Shaping a Nanobody Against a DprA Winged Helix Domain

The target is a DprA winged helix domain-containing protein from Rhizobiaceae, and the starting binder is a nanobody of 117 residues. Every structure here is a model, and every verdict on binding is a prediction drawn from the modelled interface, not a measurement.

Target sequence: MDRFAETEIALLERLRSLKASPDMSINLLDIHAPLDAAGFSTDEVTAVLNALEQDKIAAFIPGRRLLILKELPEA

Starting design: QVQLQESGGGLVQAGGSLRLSCKASGIISNILLTTWYRQAPGKERELVALIDDEGDTMTVDSVKGRFTISRDNVQNTVYLEMNNLKPEDTAVYYCNAELYDGRTHYWGQGTQVTVSS

The predicted pose of the binder on its target:
């Protein structure tokens, strides 16, 4: 499994633990800090977050927050 | 509790303009984000624009340059100014207010925007 895929699994698990659902916004620190502690750098996590935004599953919004637009994909 | 009241929708020719309003009442000091979504028949609801409690805004690429979001803090009203409207902009437009917990939110009833060619 490549590093992007490992990071994606970890990110989706973190989002599910936060009970992320459509129309919810999440402080990016609540995403990055636990994943960094688990060994996933900010750059690695941001790459996966950018993919979620490109797929319109989430959007970066002001205040260092992520807005969830759609149900999360299965890992 | 927050109540949202939308207005300003209607029928307009392509190239025309409309301004939507989303008036908030109730306990409004806890609102973090006010967001405009839209939903056309047979399509998924999509994000259009938003404004946060500090006045920072975001507008999606498909309407950037044509739509502007703003807020009047005296009237507790968020506006979506829509210019150069296209038939593709036809939808029911909804406003949403999300509280600081990032989870509690309230919806307006929606206002219909119809753009004829």
């Amino acid at each position: 499994m490549d590093r992007f895929a490992e990071t994606e699994i970890a990110l989706l698990e973190r989002l599910r633990s936060l009970k992320a659902s459509p129309d919810m916004s999440i402080n990016l620190l609540d995403i990055h800090a636990p994943l960094d502690a688990a060994g996933f750098s900010t750059d690695e996590v941001t790459a996966v977050l950018n993919a979620l935004e490109q797929d319109k599953i989430a959007a970066f919004i002001p205040g260092r927050r992520l807005l969830i637009l759609k149900e999360l994909p299965e890992a | 509790q927050v109540q949202l009241q939308e207005s300003g929708g209607g029928l307009v020719q392509a190239g025309g303009s409309l301004r939507l309003s989303c008036k908030a009442s109730g306990i409004i000091s806890n609102i973090l984000l006010t967001t405009w979504y839209r939903q056309a028949p047979g399509k998924e609801r999509e994000l259009v624009a938003l404004i946060d409690d500090e006045g920072d805004t975001m507008t999606v690429d498909s309407v950037k340059g044509r739509f502007t979001i703003s807020r009047d803090n005296v009237q507790n009203t968020v506006y979506l100014e829509m210019n150069n409207l296209k038939p593709e902009d036809t939808a029911v437009y909804y406003c949403n207010a999300e509280l600081y917990d990032g989870r509690t939110h309230y919806w307006g009833q929606g206002t219909q925007v119809t753009v004829s060619s």

Numbering runs sequentially along each chain, not by an antibody scheme. The nanobody's CDR3 loop lies along the target's Leu18 to Ser25 stretch, with Glu98 and Gly102 hydrogen bonding to Ser25 and Arg103 to the backbone of Leu18. CDR1 and CDR2 cover the target's Ile61, Pro62 and Arg65. The framework also takes part: Tyr37, Arg45 and Trp107 meet target Asp23, Leu47 rests on target Leu67 and Leu69, and Glu44 forms a salt bridge with target Lys70.

Each round alters the template, the best design so far. Swapped residues always belong to the binder, and the residues they touch belong to the target.

1. The first swaps are Asp52 to Asn and Asp56 to Glu, both in CDR2. Asp52 grazes Pro62 and Gly63, while Asp56 rests on Pro62. The variant comes out ahead in the prediction and becomes the template. Both positions keep their contacts, but binder Met58 now reaches Pro62, and binder His105 meets Asp23 and hydrogen bonds to its backbone. Removing a charge beside an uncharged surface may help, though the swaps are not separated.

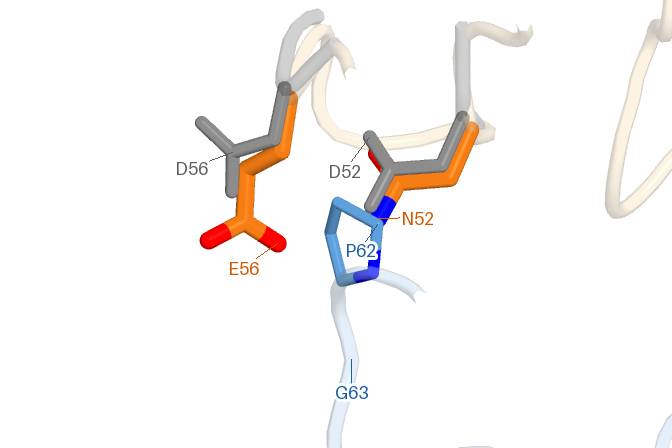
Asp52 to Asn and Asp56 to Glu beside Pro62 and Gly63, with old side chains gray, new ones orange and target residues blue. Each close-up shows one of several predicted models, with close polar atoms joined by dashes; some don't hold up in repeat predictions, and the text doesn't count them.

2. In CDR3, Gly102 goes to Thr and Arg103 to Ser. The glycine now only brushes Met24 and Ser25, and the arginine lies against Lys19. The modelled interaction gets stronger, and both swaps carry forward. Thr102 adds a light touch on Arg65, Ser103 has no lasting partner, and binder Leu50 loses Pro62. These contacts do not explain the gain.

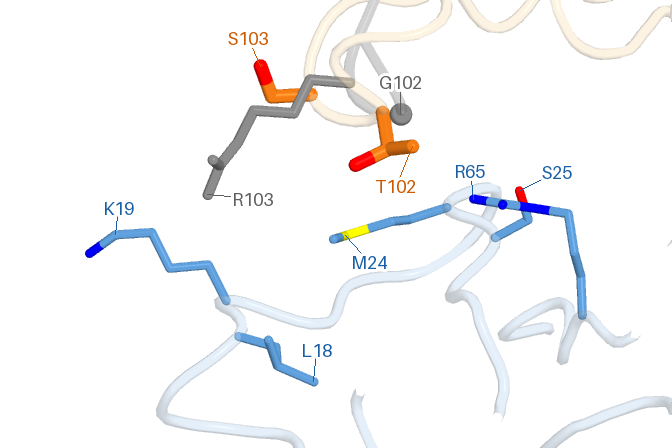
Gly102 to Thr and Arg103 to Ser near Lys19, Met24, Ser25 and Arg65.

3. Next come Leu32 to Phe in CDR1 and Thr102 to Gly. Leu32 leans on Arg65, and Thr102 skims Met24, Ser25 and Arg65. This pair lands far behind in the prediction, with no reliable binding arrangement. Since earlier templates carry Gly102, suspicion falls on the phenylalanine, whose ring may be too bulky beside Arg65.

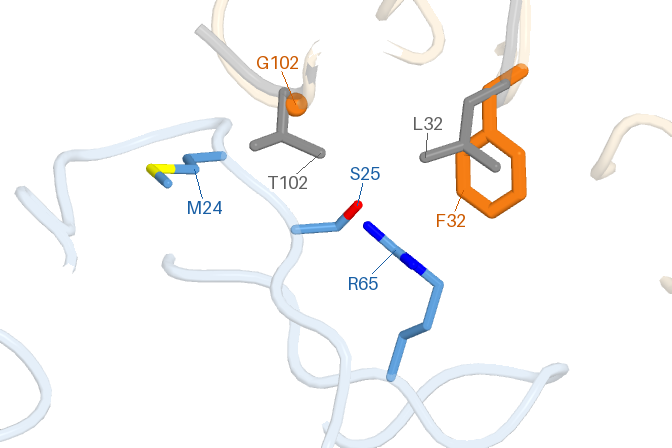
Leu32 to Phe and Thr102 to Gly with Met24, Ser25 and Arg65.

4. This round combines Thr34 to Met, Tyr100 to Lys, Ser103 to Arg and His105 to Asn. Of these CDR1 and CDR3 residues, only His105 holds the target steadily, lying against Asp23 and bonding to its backbone. The prediction improves, and all four enter the template. Asn105 preserves both interactions with a smaller amide, while Arg103 lightly touches Leu18, Lys19 and Met24. Met34 and Lys100 find no steady partner, and no single swap can claim the gain.

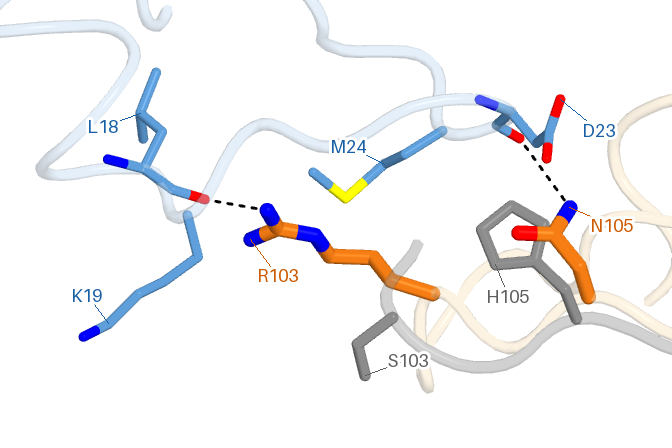
His105 to Asn and Ser103 to Arg beside Leu18, Lys19, Asp23 and Met24.

5. Two positions return to their starting residues: Met34 to Thr and Glu56 to Asp. Met34 has no regular target contact, and Glu56 sits on Pro62. The modelled interaction gets weaker, so the template stands. Asp56 still meets Pro62 and Thr34 has no partner, leaving the loss unexplained by contacts. At least one of the longer side chains seems useful.

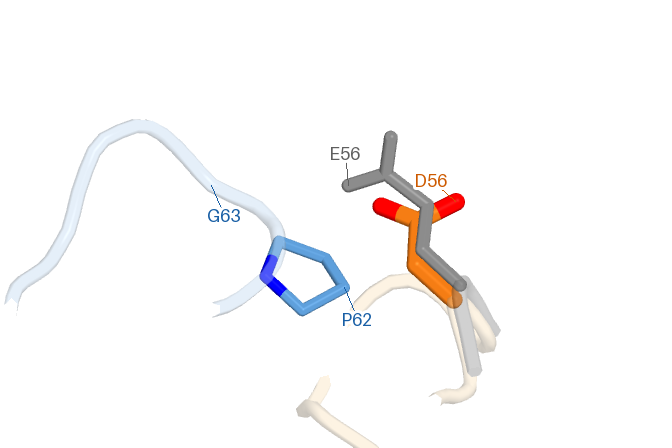
Glu56 to Asp next to Pro62 and Gly63.

6. Asn30 goes to Ser in CDR1, and Glu98 to Gln in CDR3. Asn30 makes no steady contact, whereas Glu98 lies against Met24 and Ser25 and hydrogen bonds to the serine's side chain and backbone. The design comes out ahead in the prediction and is the new template. Gln98 bonds to Ser25 and the backbone of Asp23, and binder Thr102 gains hydrogen bonds to the Ser25 backbone, although the framework loses packing on Leu67 and Asp23. An amide can donate to a backbone carbonyl where a carboxylate cannot, and it removes a negative charge near Asp23. That is a plausible reason, though Ser30 may contribute.

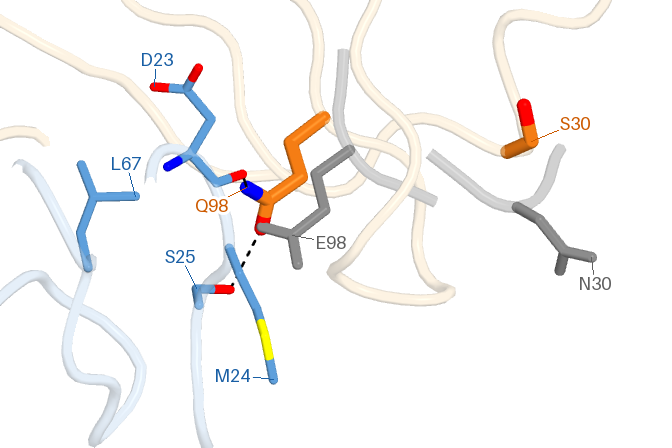
Glu98 to Gln and Asn30 to Ser, with Asp23, Met24, Ser25 and Leu67.

7. The swaps are Leu32 to Asn and Arg103 to Leu. Leu32 rests on Arg65; in this template, Arg103 lies along Met24 and bonds to the backbones of Leu18 and Lys19. Predicted binding falls sharply. Asn32 only grazes Ser25 and Arg65. Leu103 keeps Met24, but its side chain cannot hydrogen bond, and binder Thr102 also loses its bonds to Ser25. Some framework contacts return, apparently too little to make up for a loosened CDR3.

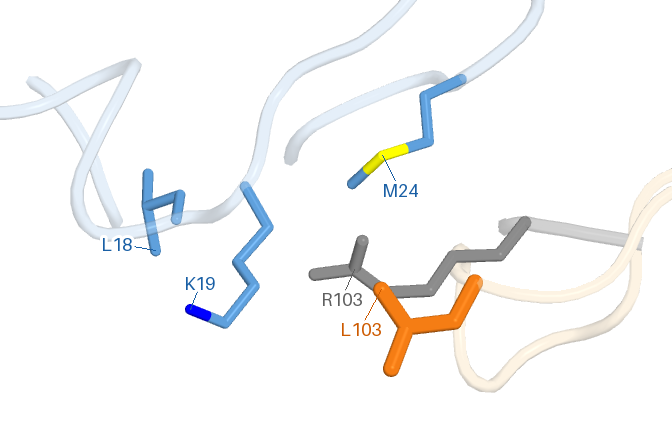
Arg103 to Leu beside Leu18, Lys19 and Met24.

8. Here Leu50 becomes Trp and Asn105 becomes Arg. Leu50, in CDR2, covers Ile61 and Pro62, while Asn105 holds Asp23. The variant trails far behind in the prediction, and the model cannot place it with confidence. Both replacements are considerably larger, so either could crowd its site.

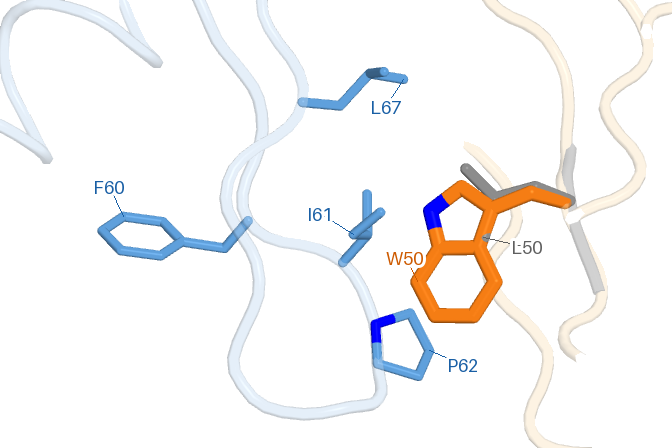
Leu50 to Trp among Phe60, Ile61, Pro62 and Leu67.

9. Leu32 to Pro is paired with Leu50 to Phe, replacing the leucines on Arg65 and on Ile61 and Pro62. The predicted result is much poorer, without a dependable complex. Proline restricts the backbone and may distort CDR1, while a flat ring may fit the hydrophobic patch less well than branched leucine.

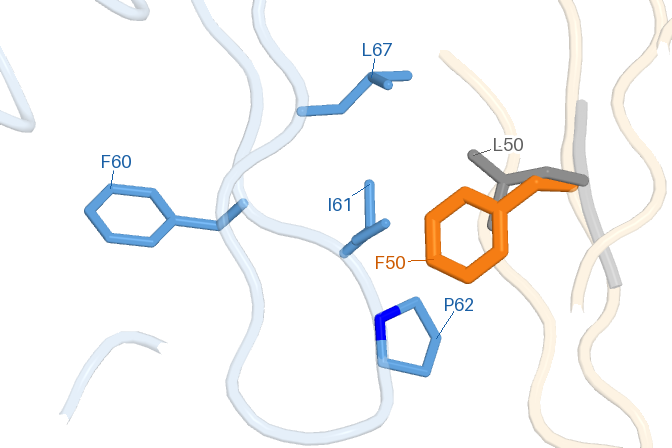
Leu50 to Phe facing Phe60, Ile61, Pro62 and Leu67.

10. Thr102 goes to Val and Asn105 to Arg. The threonine bonds to the backbone of Ser25, and the asparagine to that of Asp23. The modelled interaction gets much weaker. Arg105 gains a salt bridge with Asp23, hydrogen bonds to Ser21 and the Pro22 backbone, and packing on Met24. However, Val102, lacking a hydroxyl, only skims the target, and binder Gln98 and Arg103 lose their bonds to Asp23 and Leu18. An attractive new salt bridge seems unable to repay the disruption of the surrounding network.

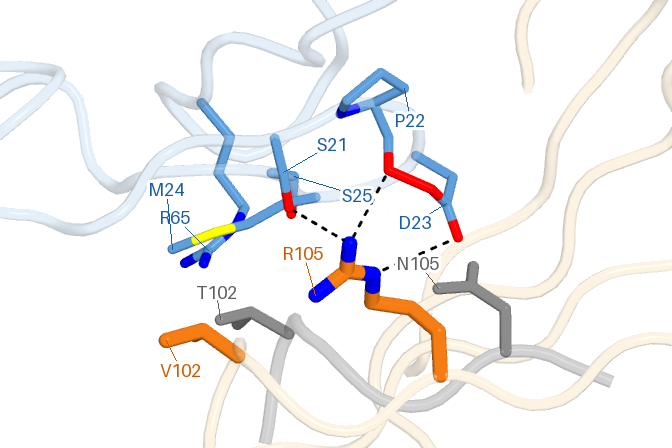
Asn105 to Arg and Thr102 to Val along Ser21 to Ser25, with Arg65.

11. This round tests Leu50 to Met and Gln98 to Arg. Leu50 contacts Ile61 and Pro62, and Gln98 bridges Asp23 and Ser25. The pair finishes far behind in the prediction, with no trustworthy placement. Arginine may be too long for the glutamine's bridge, and flexible methionine may fill the leucine's space poorly.

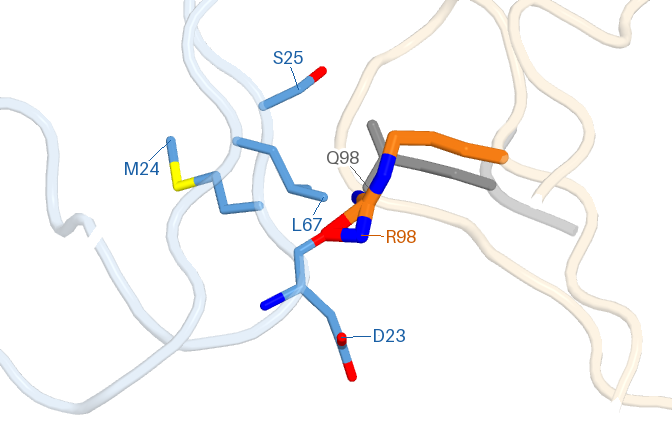
Gln98 to Arg near Asp23, Met24, Ser25 and Leu67.

12. Four swaps arrive together: Leu32 to Glu, Leu50 to Pro, Gln98 to Tyr and Arg103 to Met. The leucines touch Arg65, Ile61 and Pro62, and the CDR3 pair bonds to Leu18, Lys19, Asp23 and Ser25. Predicted binding is far weaker, and no convincing complex forms. With packing and hydrogen bonding altered at once, the cause cannot be assigned.

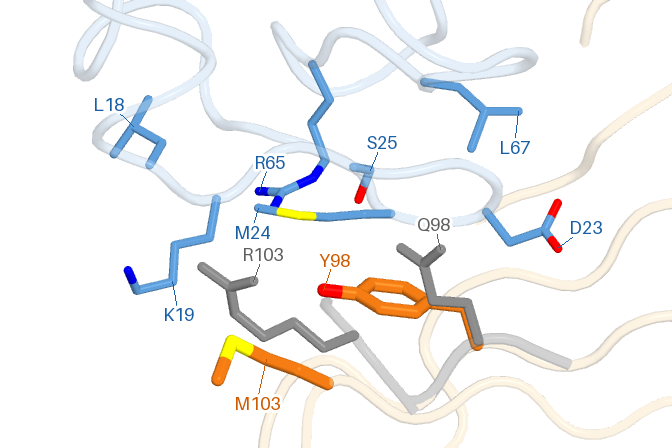
Gln98 to Tyr and Arg103 to Met with Leu18, Lys19, Asp23 and Ser25.

13. Arg103 becomes Asn and Asn105 becomes Asp, changing the residues that hold the backbones of Leu18, Lys19 and Asp23. The prediction drops steeply and leaves the binder's position uncertain. Asn103 probably lacks the arginine's reach, while Asp105 gives up a side-chain donor and brings negative charge toward Asp23.

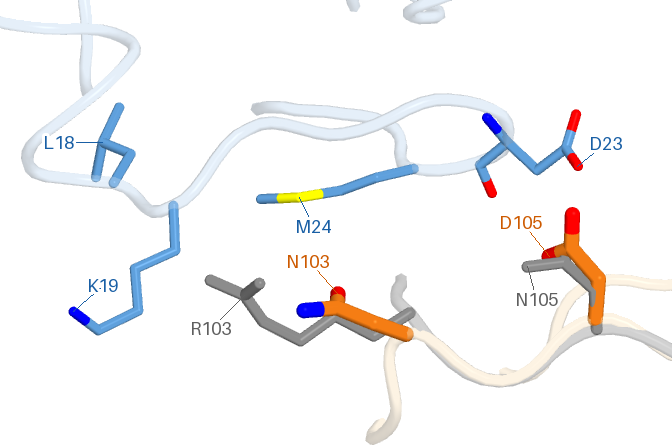
Arg103 to Asn and Asn105 to Asp beside Leu18, Lys19, Asp23 and Met24.

14. The next set is Leu32 to Ser, Leu33 to Lys, Asn52 to Gly and Arg103 to Tyr. The leucines meet Arg65 and Ile61, Asn52 grazes Pro62 and Gly63, and Arg103 holds Leu18, Lys19 and Met24. This design comes out far behind in the prediction, with no settled arrangement. A charged lysine against hydrophobic Ile61 is one possible cause, and losing the arginine's bonds is another.

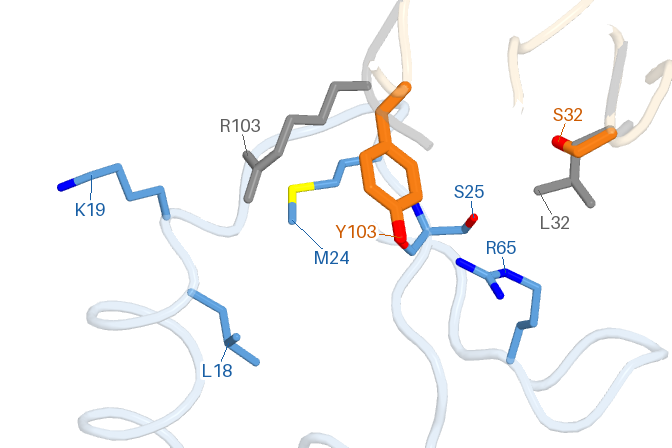
Arg103 to Tyr and Leu32 to Ser with Leu18, Lys19, Met24 and Arg65.

15. Leu32 to Pro and Leu33 to Met accompany Thr57 to Ser and Gln98 to Leu. The leucines lie on Arg65 and Ile61, Thr57 in CDR2 brushes Pro62, and Gln98 links Asp23 and Ser25. The modelled interaction weakens greatly, and the docking is unreliable. Leucine cannot supply the glutamine's side-chain hydrogen bonds, though the CDR1 changes could matter as much.

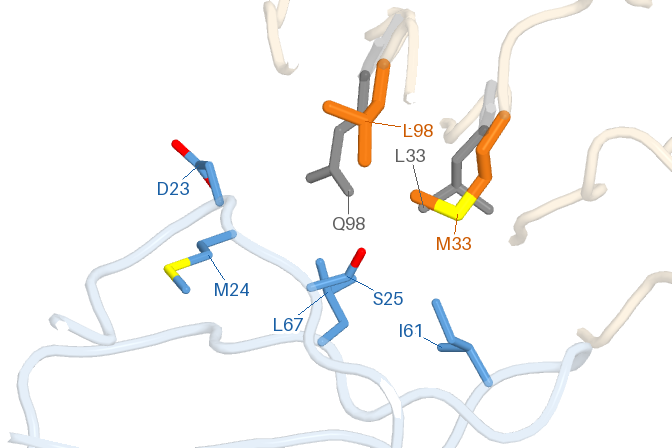
Gln98 to Leu and Leu33 to Met near Asp23, Ser25 and Ile61.

16. Glu56 goes to Asn and Arg103 to Thr. The glutamate rests on Pro62, and the arginine spans Leu18, Lys19 and Met24. A large predicted loss follows. Asn56 keeps Pro62, but Thr103 has no steady contact, making it the likelier cause. Because a short serine serves here in round 2, the arginine's value may depend on the CDR3 network that forms later.

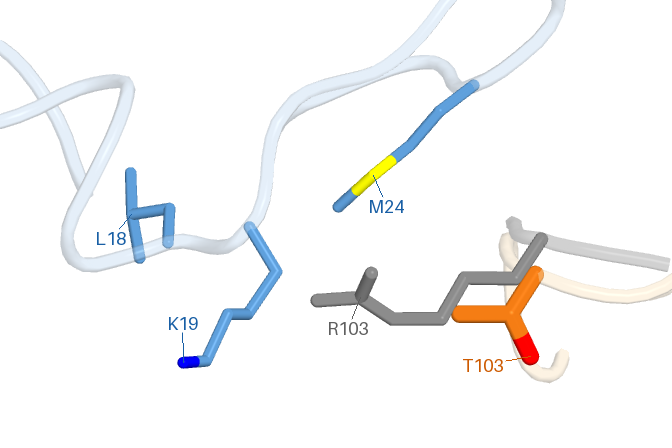
Arg103 to Thr beside Leu18, Lys19 and Met24.

17. Both swaps lie in CDR1: Leu32 to Lys and Leu33 to Val, at the contacts with Arg65 and Ile61. The variant falls far behind in the prediction. The binder docks differently, with Lys32 on Ala38 and Val33 on Ala37 and Ala38. Repulsion from Arg65 and a shorter reach toward Ile61 may make the original site less attractive.

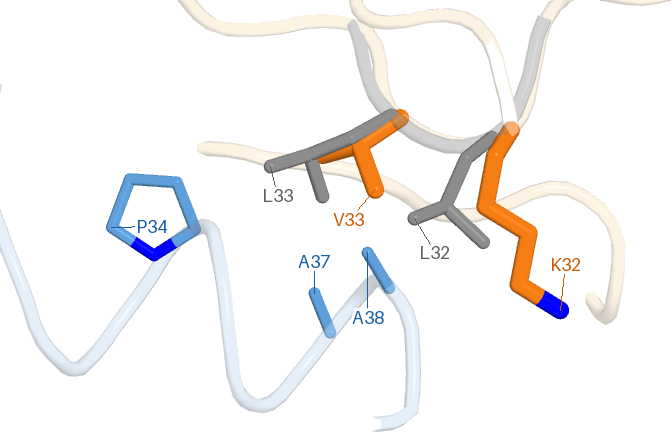
Leu32 to Lys and Leu33 to Val with Pro34, Ala37 and Ala38.

18. Leu32 to Asn is now combined with Thr102 to Gly. Leu32 lies against Arg65, and Thr102 bonds to the Ser25 backbone. The prediction is about level, and the template is retained. Asn32 only grazes Arg65, while Gly102 keeps the backbone-to-backbone bond, which needs no side chain. Binder Leu47 regains Leu67, and binder Asn105 loses its packing on Asp23. This tolerance suggests that Leu103 is the main problem in round 7, and supports the suspicion of Phe32 in round 3.

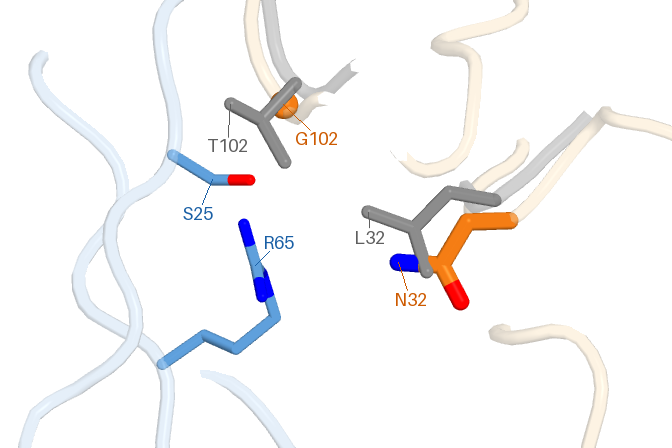
Thr102 to Gly and Leu32 to Asn near Ser25 and Arg65.

19. In CDR2, Leu50 becomes Met and Glu56 becomes Gln. Both old residues touch Pro62, and Leu50 also covers Ile61. The modelled interaction gets far weaker, with no credible placement. Met50 also features in round 11, so it is the natural suspect, but neither round tests it alone.

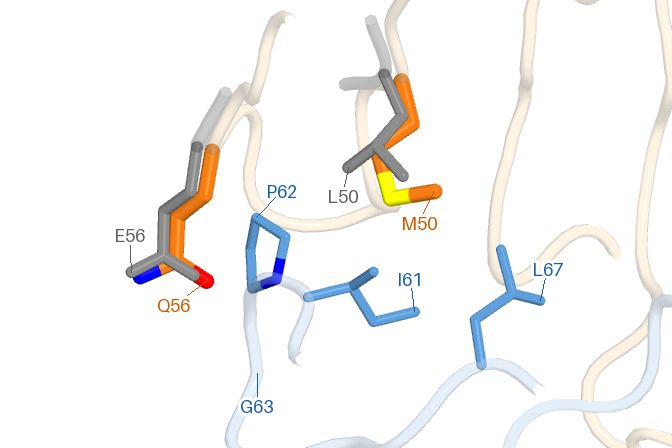
Leu50 to Met and Glu56 to Gln with Ile61, Pro62, Gly63 and Leu67.

The best design overall is the template from round 6. It carries Ser30, Met34, Asn52, Glu56, Gln98, Lys100, Thr102 and Asn105, with Arg103 restored. It comes out far ahead of the start in the prediction, and its interface is modelled with confidence.

Final design: QVQLQESGGGLVQAGGSLRLSCKASGIISSILLMTWYRQAPGKERELVALINDEGETMTVDSVKGRFTISRDNVQNTVYLEMNNLKPEDTAVYYCNAQLKDTRTNYWGQGTQVTVSS

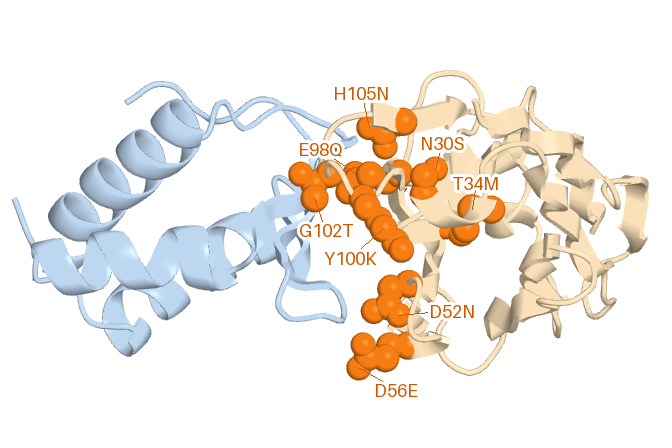
The final complex, with the target pale blue, the binder pale orange and side chains that differ from the start as orange spheres.

The predictions favor a binder that hydrogen bonds to the target's exposed backbone between Leu18 and Ser25. Neutral amides suit binder positions 98 and 105 beside target Asp23, and a long donor, Arg103, reaches target Leu18 and Lys19. Position 102 bonds to target Ser25 through its backbone, with threonine or glycine.

On the target's Ile61 and Pro62, the predictions favor keeping binder Leu33 and Leu50, supported by Glu56 and Met58, while framework Glu44 pairs with target Lys70. Binder position 32, beside target Arg65, accepts leucine or, alongside Gly102, asparagine.

Designs fare poorly in the models when they put an aromatic ring, proline or charge at 32, replace Leu33 or Leu50, trade the amides at 98 and 105 for bulky or charged residues, or remove Arg103 once its bonds have formed. Because the swaps always come in groups, these preferences remain inferences about the individual positions.